Client: The target is a SET domain-containing protein from Ceratobasidiaceae: MSVNSELLQYPELVKVDLRPGAFNSGLLAAKSFKAGQIITRLTGTTRTKKSWSSVQSGVEPEDHIELNSVLVYVNHSCSPNTAFDLSSSNKAEWNFRALRDVQPGEELTFFYPSTEWDMDQGFSCRCQAKNCLGYIGGAKDLSRGQVLERGFINAYISRLLDRRDTQRI

The starting nanobody, numbered sequentially along its chain, is: QVQLVESGGGLVQPGGSLRLSCAASGFFVSDAIMTWVRQAPGKGPEWIAVIFPNGSTARTDSTKGRFTISRDNAKNTLYLQMTSLKPEDTALYYCAKAGRGDYRYDYRGPGTQVTVSS

Structure prediction before any mutation:
Amino acid sequence: MSVNSELLQYPELVKVDLRPGAFNSGLLAAKSFKAGQIITRLTGTTRTKKSWSSVQSGVEPEDHIELNSVLVYVNHSCSPNTAFDLSSSNKAEWNFRALRDVQPGEELTFFYPSTEWDMDQGFSCRCQAKNCLGYIGGAKDLSRGQVLERGFINAYISRLLDRRDTQRI
Amino acid sequence: QVQLVESGGGLVQPGGSLRLSCAASGFFVSDAIMTWVRQAPGKGPEWIAVIFPNGSTARTDSTKGRFTISRDNAKNTLYLQMTSLKPEDTALYYCAKAGRGDYRYDYRGPGTQVTVSS
Repeated sequence: MSVNSELLQYPELVKVDLRPGAFNSGLLAAKSFKAGQIITRLTGTTRTKKSWSSVQSGVEPEDHIELNSVLVYVNHSCSPNTAFDLSSSNKAEWNFRALRDVQPGEELTFFYPSTEWDMDQGFSCRCQAKNCLGYIGGAKDLSRGQVLERGFINAYISRLLDRRDTQRI
Repeated sequence: QVQLVESGGGLVQPGGSLRLSCAASGFFVSDAIMTWVRQAPGKGPEWIAVIFPNGSTARTDSTKGRFTISRDNAKNTLYLQMTSLKPEDTALYYCAKAGRGDYRYDYRGPGTQVTVSS
């Protein structure tokens, strides 16, 4: 067994955890983070079409970015310990932050529907959290309360929820 | 259909160099997160390097900077330049098109064998 831990990006903050088997990767904390702490601001993001590796960045279908960093290895959890905060209109403020205290060696996770409205490929979640949703397909399938319970929501997801909920009338 | 075919492996003496190629079809390497992975007999896979769509890279420290990932977008081909090869670099090397997280499939090629032997 071998685990690749020495990254050219963010080496003091995170460590890629590569495990045997297809699609068996994750990102671990390399140091402690306090709840609310910005782990890093996002640099090198580029606009892209919606894809398996993209992150939604706004309300429009075209609003997707590539992270262009090892942060792509952050897995989903229904009880996450991090968030991608893309709410600002100023890209320089976009960040990856801790939602709670995180210890070194802990896997970093975020709630995918906090950024994704309608995912290309949903999945059956295996996070084993007490509040696990079971199936993850994006925020469009969830109530506002279900998203807010996870500790973070992007402004554009909140706007899409408003748009959907007012159109129900 | 996504397809990846590696080439350029072979038998090489310690201290030698090799350049591995990965020809991709069914997608553009410039739009994907591409990786090189190696697997020695009886061992688990080891991720060697990654190149992101914007061209930035990350690589494992275990190879001490001897291996460099690159691509040629016009040829839709991924490369791994290996230098100062050692017997412990003996492995099957393959490229992979990575998805995000552990809930998505990667696509990988059949690999190319690198054998470093005196």

Consultant: Every structure and every effect on binding here comes from computation rather than experiment.

Client: The first round is Ser56Gly + Gly101Tyr. In the binder's CDR2, Ser56 hydrogen-bonds to the backbone of target Asn68; in CDR3, Gly101 grazes target Val72, Asn75 and Tyr112. Is this a gain or a loss for binding?

Consultant: A large predicted loss. No reliable pose emerges, so the cause is uncertain. Glycine removes a bonding hydroxyl, and tyrosine may not fit where there was no side chain.

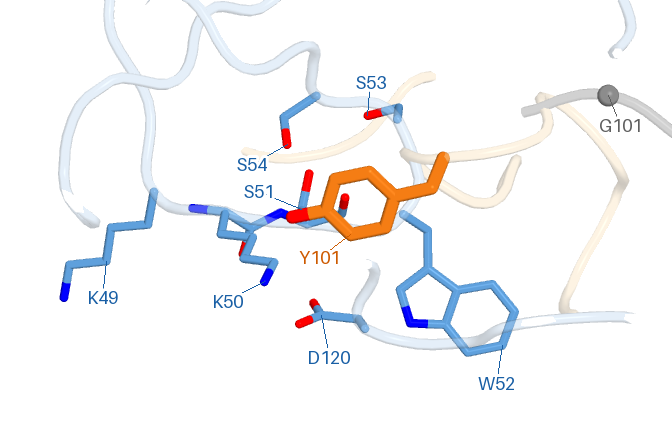
Gly101Tyr overlaid on the earlier pose, with the old residue gray, the new orange, and target residues including Trp52 and Ser53 blue. These views use one predicted model apiece and draw its polar contacts as dashes; only those that persist from model to model count as bonds in the text.

Client: Binder Phe52 in CDR2 rests against target Asn68, Ser69 and Val70, while Tyr105 in CDR3 has no lasting contact. In which direction does Phe52Trp + Tyr105Met push binding?

Consultant: Sharply downward, as modelled. The variant has no dependable placement; perhaps tryptophan's double ring is too large for that spot.

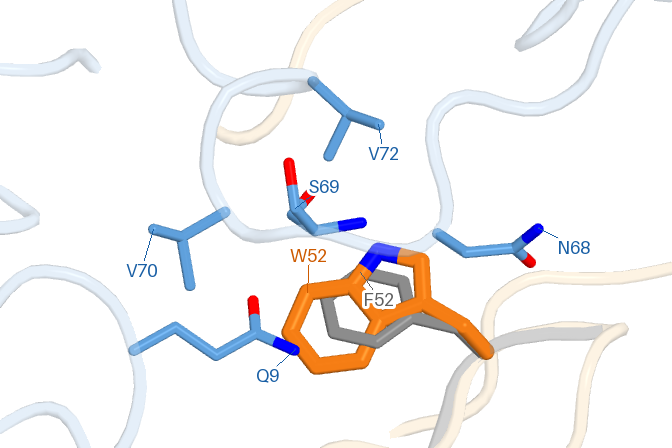
Phe52Trp overlaid on the earlier pose, beside target Asn68, Ser69 and Val70.

Client: Binder Asn54 in CDR2 hydrogen-bonds with target Gly44 and Asn68, and Arg100 in CDR3 lies against target Trp52. Where does Asn54Thr + Arg100Gly land relative to the best design so far?

Consultant: Far below it in predicted binding, with no trustworthy pose. Glycine gives up the side chain that covered the tryptophan and may loosen the loop, though either edit could be responsible.

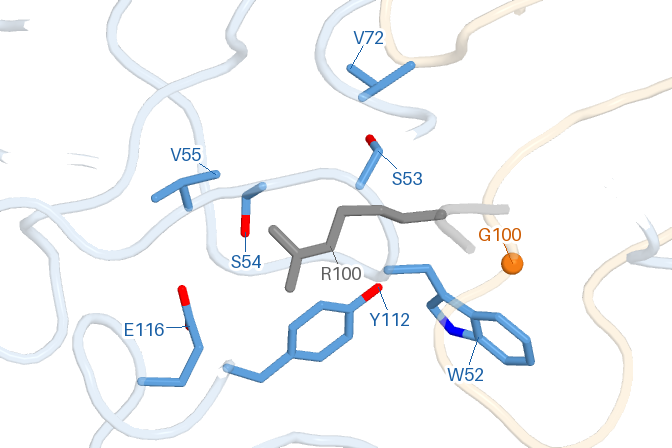
Arg100Gly overlaid on the earlier pose, near target Trp52 and Tyr112.

Client: Binder Ala58 in CDR2 brushes target Leu8 and Val70; Gly99 in CDR3 makes no consistent contact. Is Ala58Phe + Gly99Val a gain or a loss?

Consultant: A heavy computed loss. The pose is unresolved, but both edits enlarge small residues, so crowding is plausible.

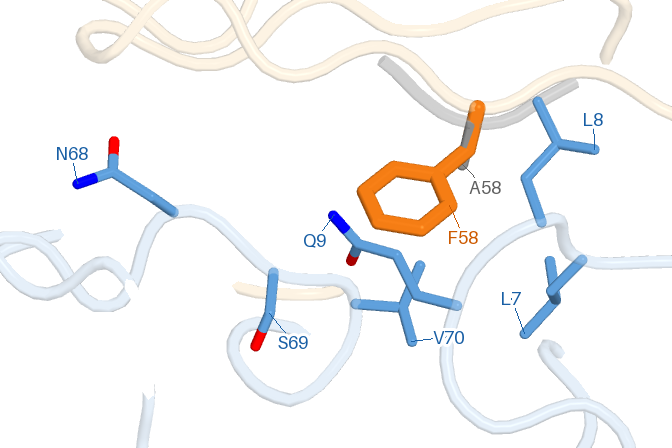
Ala58Phe overlaid on the earlier pose, near target Leu8 and Val70.

Client: In CDR3, Asp102 sits against target Asn75, and Arg104 against target Trp52. Which way does Asp102Ser + Arg104Gly push binding?

Consultant: Nowhere much; predicted binding stays put, and the starting design is kept. Ser102 hydrogen-bonds to target Asn75, and binder Gly101 gains a backbone bond to target Val72. These may offset the reduced packing at Gly104, which only skims target Phe23 and Trp52.

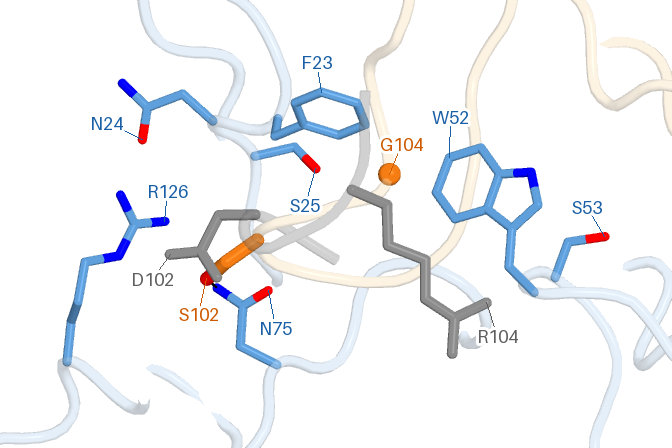
Asp102Ser + Arg104Gly with target Phe23, Trp52 and Asn75.

Client: Binder Pro53 in CDR2 leans on target Glu66, and binder Tyr105 has no regular partner. Where does Pro53Lys + Tyr105Leu land against the starting design?

Consultant: Far above it in the predictions, so both edits carry forward. Lys53 forms a salt bridge with target Glu66 and a hydrogen bond to target Ser53, while Leu105 lightly touches the region around target Phe23. The pose shifts, bringing framework Pro45 onto target Phe23 and framework Trp47 onto target Tyr73. Pairing opposite charges probably helps, though the two edits cannot be separated.

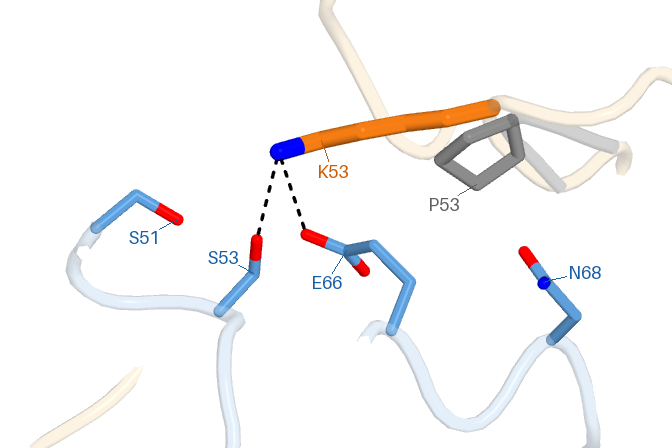
Pro53Lys with target Ser51, Ser53 and Glu66.

Client: Binder Phe52 still covers target Asn68, Ser69 and Val70, and Asp102 now grazes target Asn24 and Arg126. Is Phe52Leu + Asp102Leu a gain or a loss?

Consultant: A large modelled loss. Leu52 reaches target Leu8 but leaves Val70. Leu102 meets target Ser25, Val72 and Tyr73, while binder Trp47 loses its packing on target Val70 and Tyr73. The new contacts apparently cannot replace the aromatic ones.

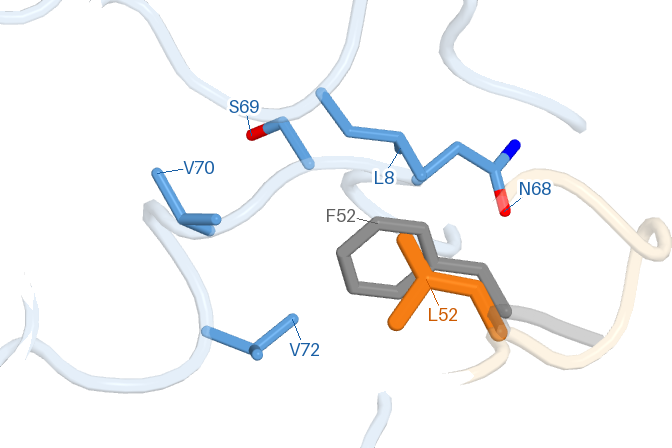
Phe52Leu with target Leu8, Asn68, Ser69 and Val70.

Client: Binder Ile33 in CDR1 skims target Ser53, Glu66 and Val72, and Arg100 rests on target Trp52. In which direction does Ile33Ser + Arg100Ile push binding?

Consultant: Steeply downward, by prediction. Ser33 holds no contact, and Ile100 moves to target Ser53 and Val72. The binder shifts, losing framework packing on target Phe23 and Tyr73. A short, branched side chain may be a poor substitute for arginine lying along a tryptophan ring.

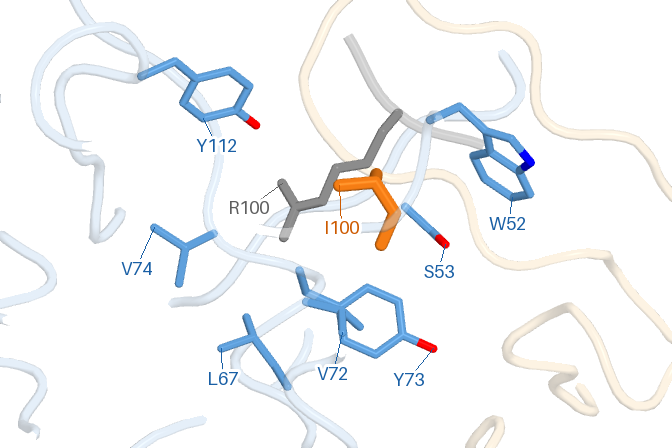
Arg100Ile with target Trp52, Ser53 and Val72.

Client: Binder Asn54 sits against target Asn68, with Asp102 just reaching target Asn24 and Arg126. Where does Asn54Leu + Asp102Asn land relative to the best design so far?

Consultant: Far below it, as computed, and without a credible pose to explain why. Leucine may be ill suited to the polar surroundings of binder position 54.

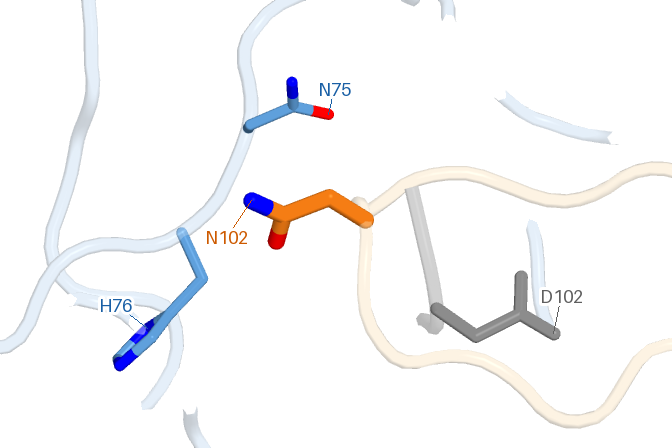
Asp102Asn with target Asn75 and His76.

Client: Binder Lys53 bonds with target Glu66 and Ser53. Tyr103 in CDR3 lies against target Asn75 and Phe123 and hydrogen-bonds with target Asn24 and His76. Is Lys53Leu + Tyr103Arg a gain or a loss?

Consultant: A predicted loss. In a shifted pose, Leu53 still touches target Glu66 but forms neither bond, and Arg103 meets target Ser25 and Asn75, leaving Phe123. Both the missing charge pair and the missing ring contact may matter.

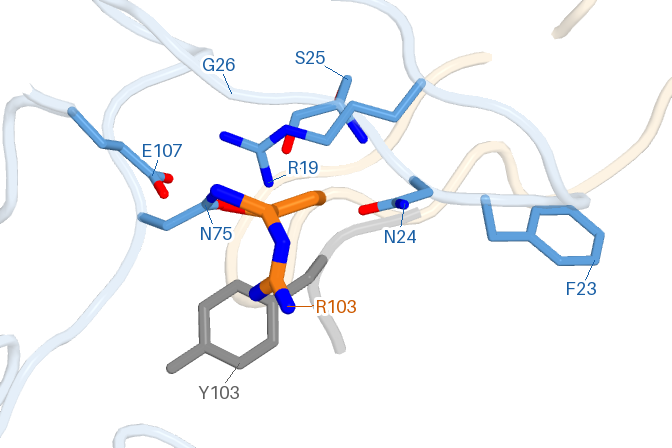
Tyr103Arg with target Asn24, Ser25 and Asn75.

Client: In CDR3, Ala98 scarcely reaches target Trp52, and Arg104 rests on target Asn24. Which way does Ala98Phe + Arg104Gly push binding?

Consultant: Upward in the predictions, making this the best design so far. Phe98 settles against target Ser53, Val72 and Tyr73, while Gly104 only brushes target Ala22 and Asn24. The ring plausibly fills a largely hydrophobic space that alanine left open, although neither edit appears alone.

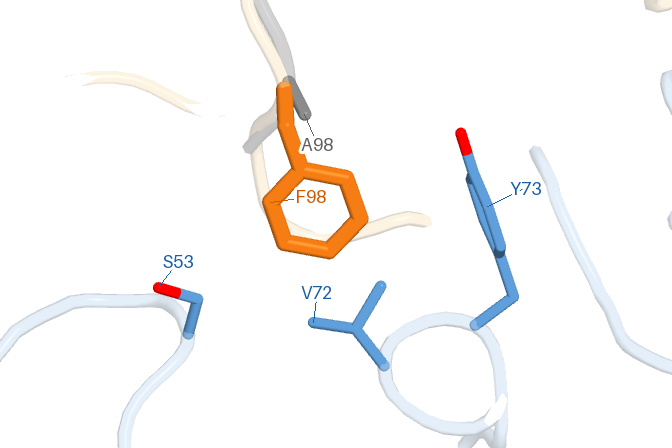
Ala98Phe with target Ser53, Val72 and Tyr73.

Client: Phe52Ile + Phe98Trp replaces that ring and the one covering target Asn68, Ser69 and Val70. Where does it land against the best design so far?

Consultant: Far below it in modelled binding. Ile52 contacts target Leu7 and Asn68, and Trp98 contacts target Trp52 and Tyr73. The pose moves, and framework Val37 and Pro45 come off target Phe23. Shape seems to matter here beyond hydrophobicity alone.

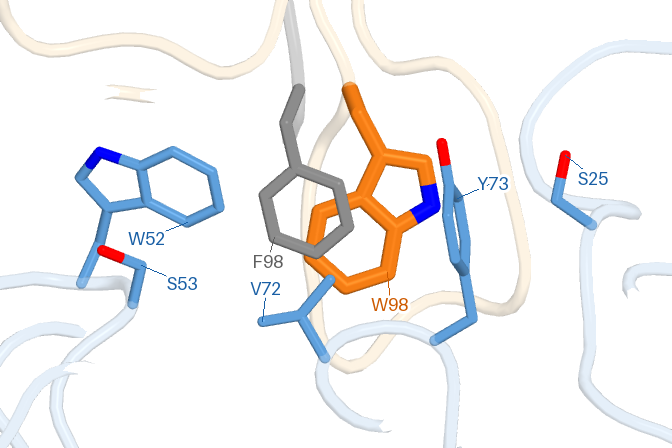
Phe98Trp with target Trp52, Val72 and Tyr73.

Client: Binder Thr35 in CDR1 hydrogen-bonds to target Tyr73, and Gly101 pairs backbone to backbone with target Ser25. Is Thr35Val + Gly101Tyr a gain or a loss?

Consultant: A large loss is expected. Both bonds disappear, Tyr101 lies on target Ala22, and the shifted framework loses contacts with target Leu18 and Phe23. Valine has threonine's shape without its hydroxyl, and tyrosine may prevent the close backbone approach that glycine allows.

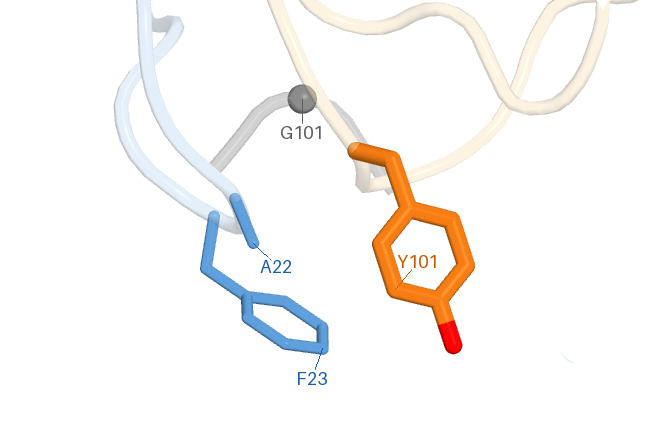
Gly101Tyr near target Ala22 and Phe23, with the old binder overlaid on the new pose.

Client: Binder Asn54 leans on target Asn68, and binder Ser56 bonds to that residue's backbone. In which direction does Asn54Thr + Ser56Trp push binding?

Consultant: Strongly downward, as computed. Thr54 only grazes target Thr46 and Asn68. Trp56 spreads across target Met1, Val3, Leu8, Gly44 and Asn68, but the hydrogen bond is gone and binder Phe52 leaves target Val70. Broader contact may come at the cost of a precise fit.

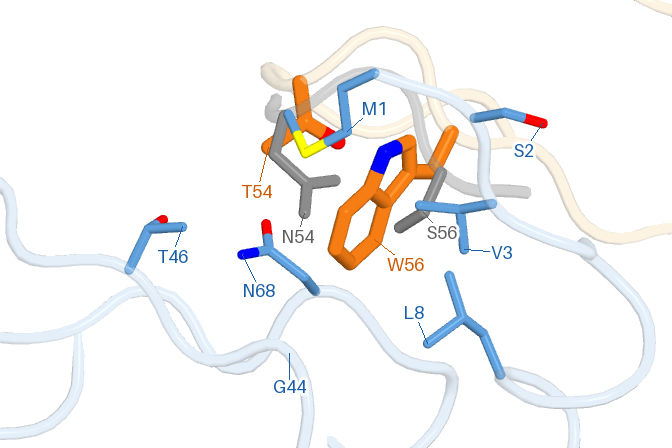
Asn54Thr + Ser56Trp with target Met1, Val3, Leu8, Gly44 and Asn68.

Client: Binder Phe52 lies along target Asn68 to Val70, and Tyr103 against target Phe123. Where does Phe52Asn + Tyr103Val land relative to the best design so far?

Consultant: Far below it, by prediction, with no settled pose. Removing both aromatic rings probably sacrifices too much packing surface.

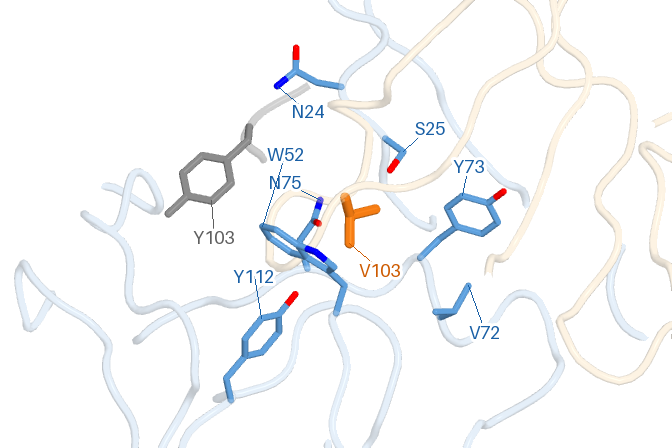
Tyr103Val overlaid on the earlier pose, near target Asn24, Ser25 and Asn75.

Client: Thr35Met + Phe52Gln changes the same phenylalanine, along with the threonine bonded to target Tyr73. Gain or loss?

Consultant: A severe predicted loss. The binder cannot be placed reliably. Methionine lacks the bonding hydroxyl, and flexible, polar glutamine is presumably a poor stand-in for a flat ring.

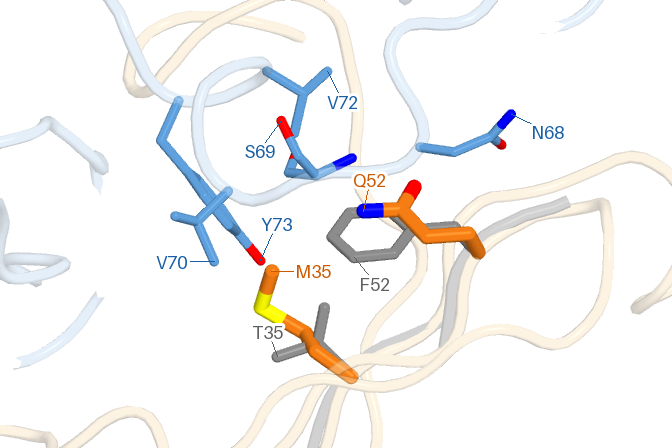
Thr35Met + Phe52Gln overlaid on the earlier pose, near target Asn68, Val70 and Tyr73.

Client: Binder Ile33 lightly touches target Ser53, Glu66 and Val72, and Ala58 skims target Leu7 and Val70. Which way does Ile33Leu + Ala58Lys push binding?

Consultant: Sharply downward in the model. Leu33 presses on target Val72, Lys58 meets target Gln9 and Val70, and binder Arg100 gains a salt bridge with target Glu116. However, binder Trp47 loses its packing on target Tyr73, as does Phe98 on target Val72. The new side chains may displace more valuable neighbours.

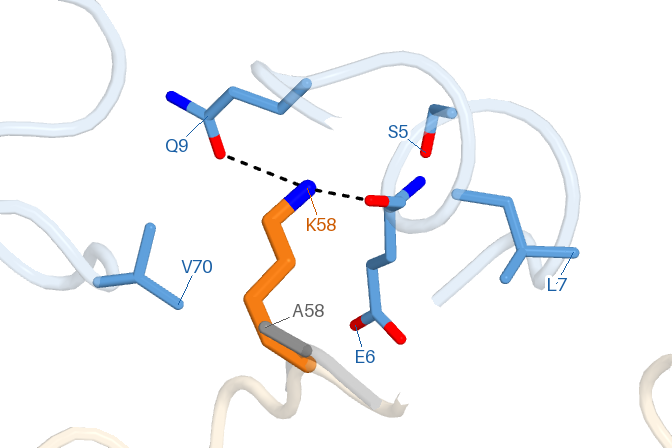
Ala58Lys with target Leu7, Gln9 and Val70.

Client: Binder Val50 in CDR2 just reaches target Tyr73, and Arg100 lies against target Trp52 and Tyr112. Where does Val50Ile + Arg100Phe land against the best design so far?

Consultant: Below it in predicted binding. Ile50 sits more fully on target Tyr73 and Phe100 keeps both of arginine's partners, but the framework loses contacts with target Pro20 and Phe23. That cost elsewhere may outweigh the local packing.

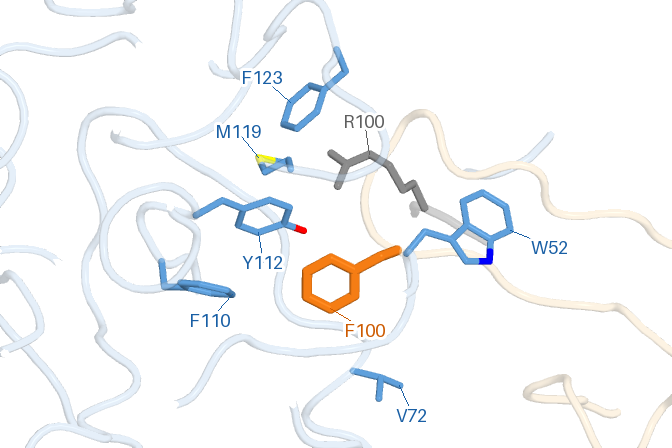
Arg100Phe with target Trp52 and Tyr112.

Client: Which design ranks highest overall?

Consultant: The one carrying Pro53Lys + Ala98Phe + Arg104Gly + Tyr105Leu. It is predicted to bind far better than the start, with a confidently modelled interface: QVQLVESGGGLVQPGGSLRLSCAASGFFVSDAIMTWVRQAPGKGPEWIAVIFKNGSTARTDSTKGRFTISRDNAKNTLYLQMTSLKPEDTALYYCAKFGRGDYGLDYRGPGTQVTVSS

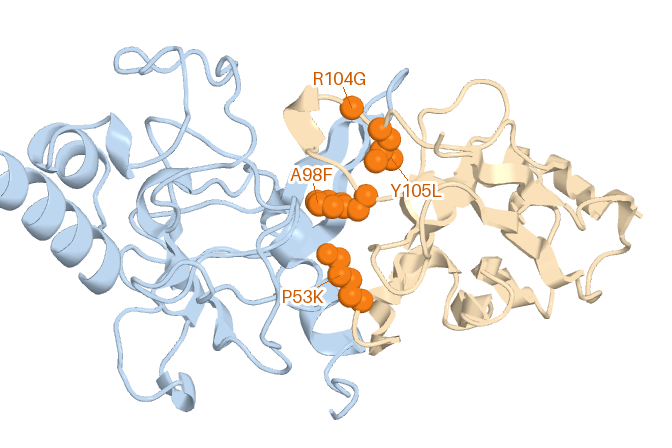
The whole final complex, with the target pale blue, the binder pale orange and side chains that differ from the start as orange spheres.

Client: What does this target want from a binder?

Consultant: The predictions favor aromatic packing on the target stretch from Asn68 to Tyr73, supplied by binder Trp47, Phe52 and Phe98. Every variant replacing Phe52 fares far worse, though each carries a second edit. Alongside these, nonpolar framework Val37 and Pro45 cover target Leu18 and Phe23.

Around that core, they favor well-placed polar groups on the binder: a positive Lys53 for target Glu66, small hydroxyl side chains at Thr35 for target Tyr73 and at Ser56 for the target Asn68 backbone, and Asn54 beside that same asparagine. In CDR3, they favor Gly101 for a backbone bond to target Ser25, a long Arg100 against target Trp52 and Tyr112, and an aromatic Tyr103 on target Phe123.

As far as paired edits can show, the predictions argue against bulk at binder positions 56, 58 and 101, against removing those hydroxyls or rings, and against new contacts that pull the framework away from target Phe23 and Tyr73.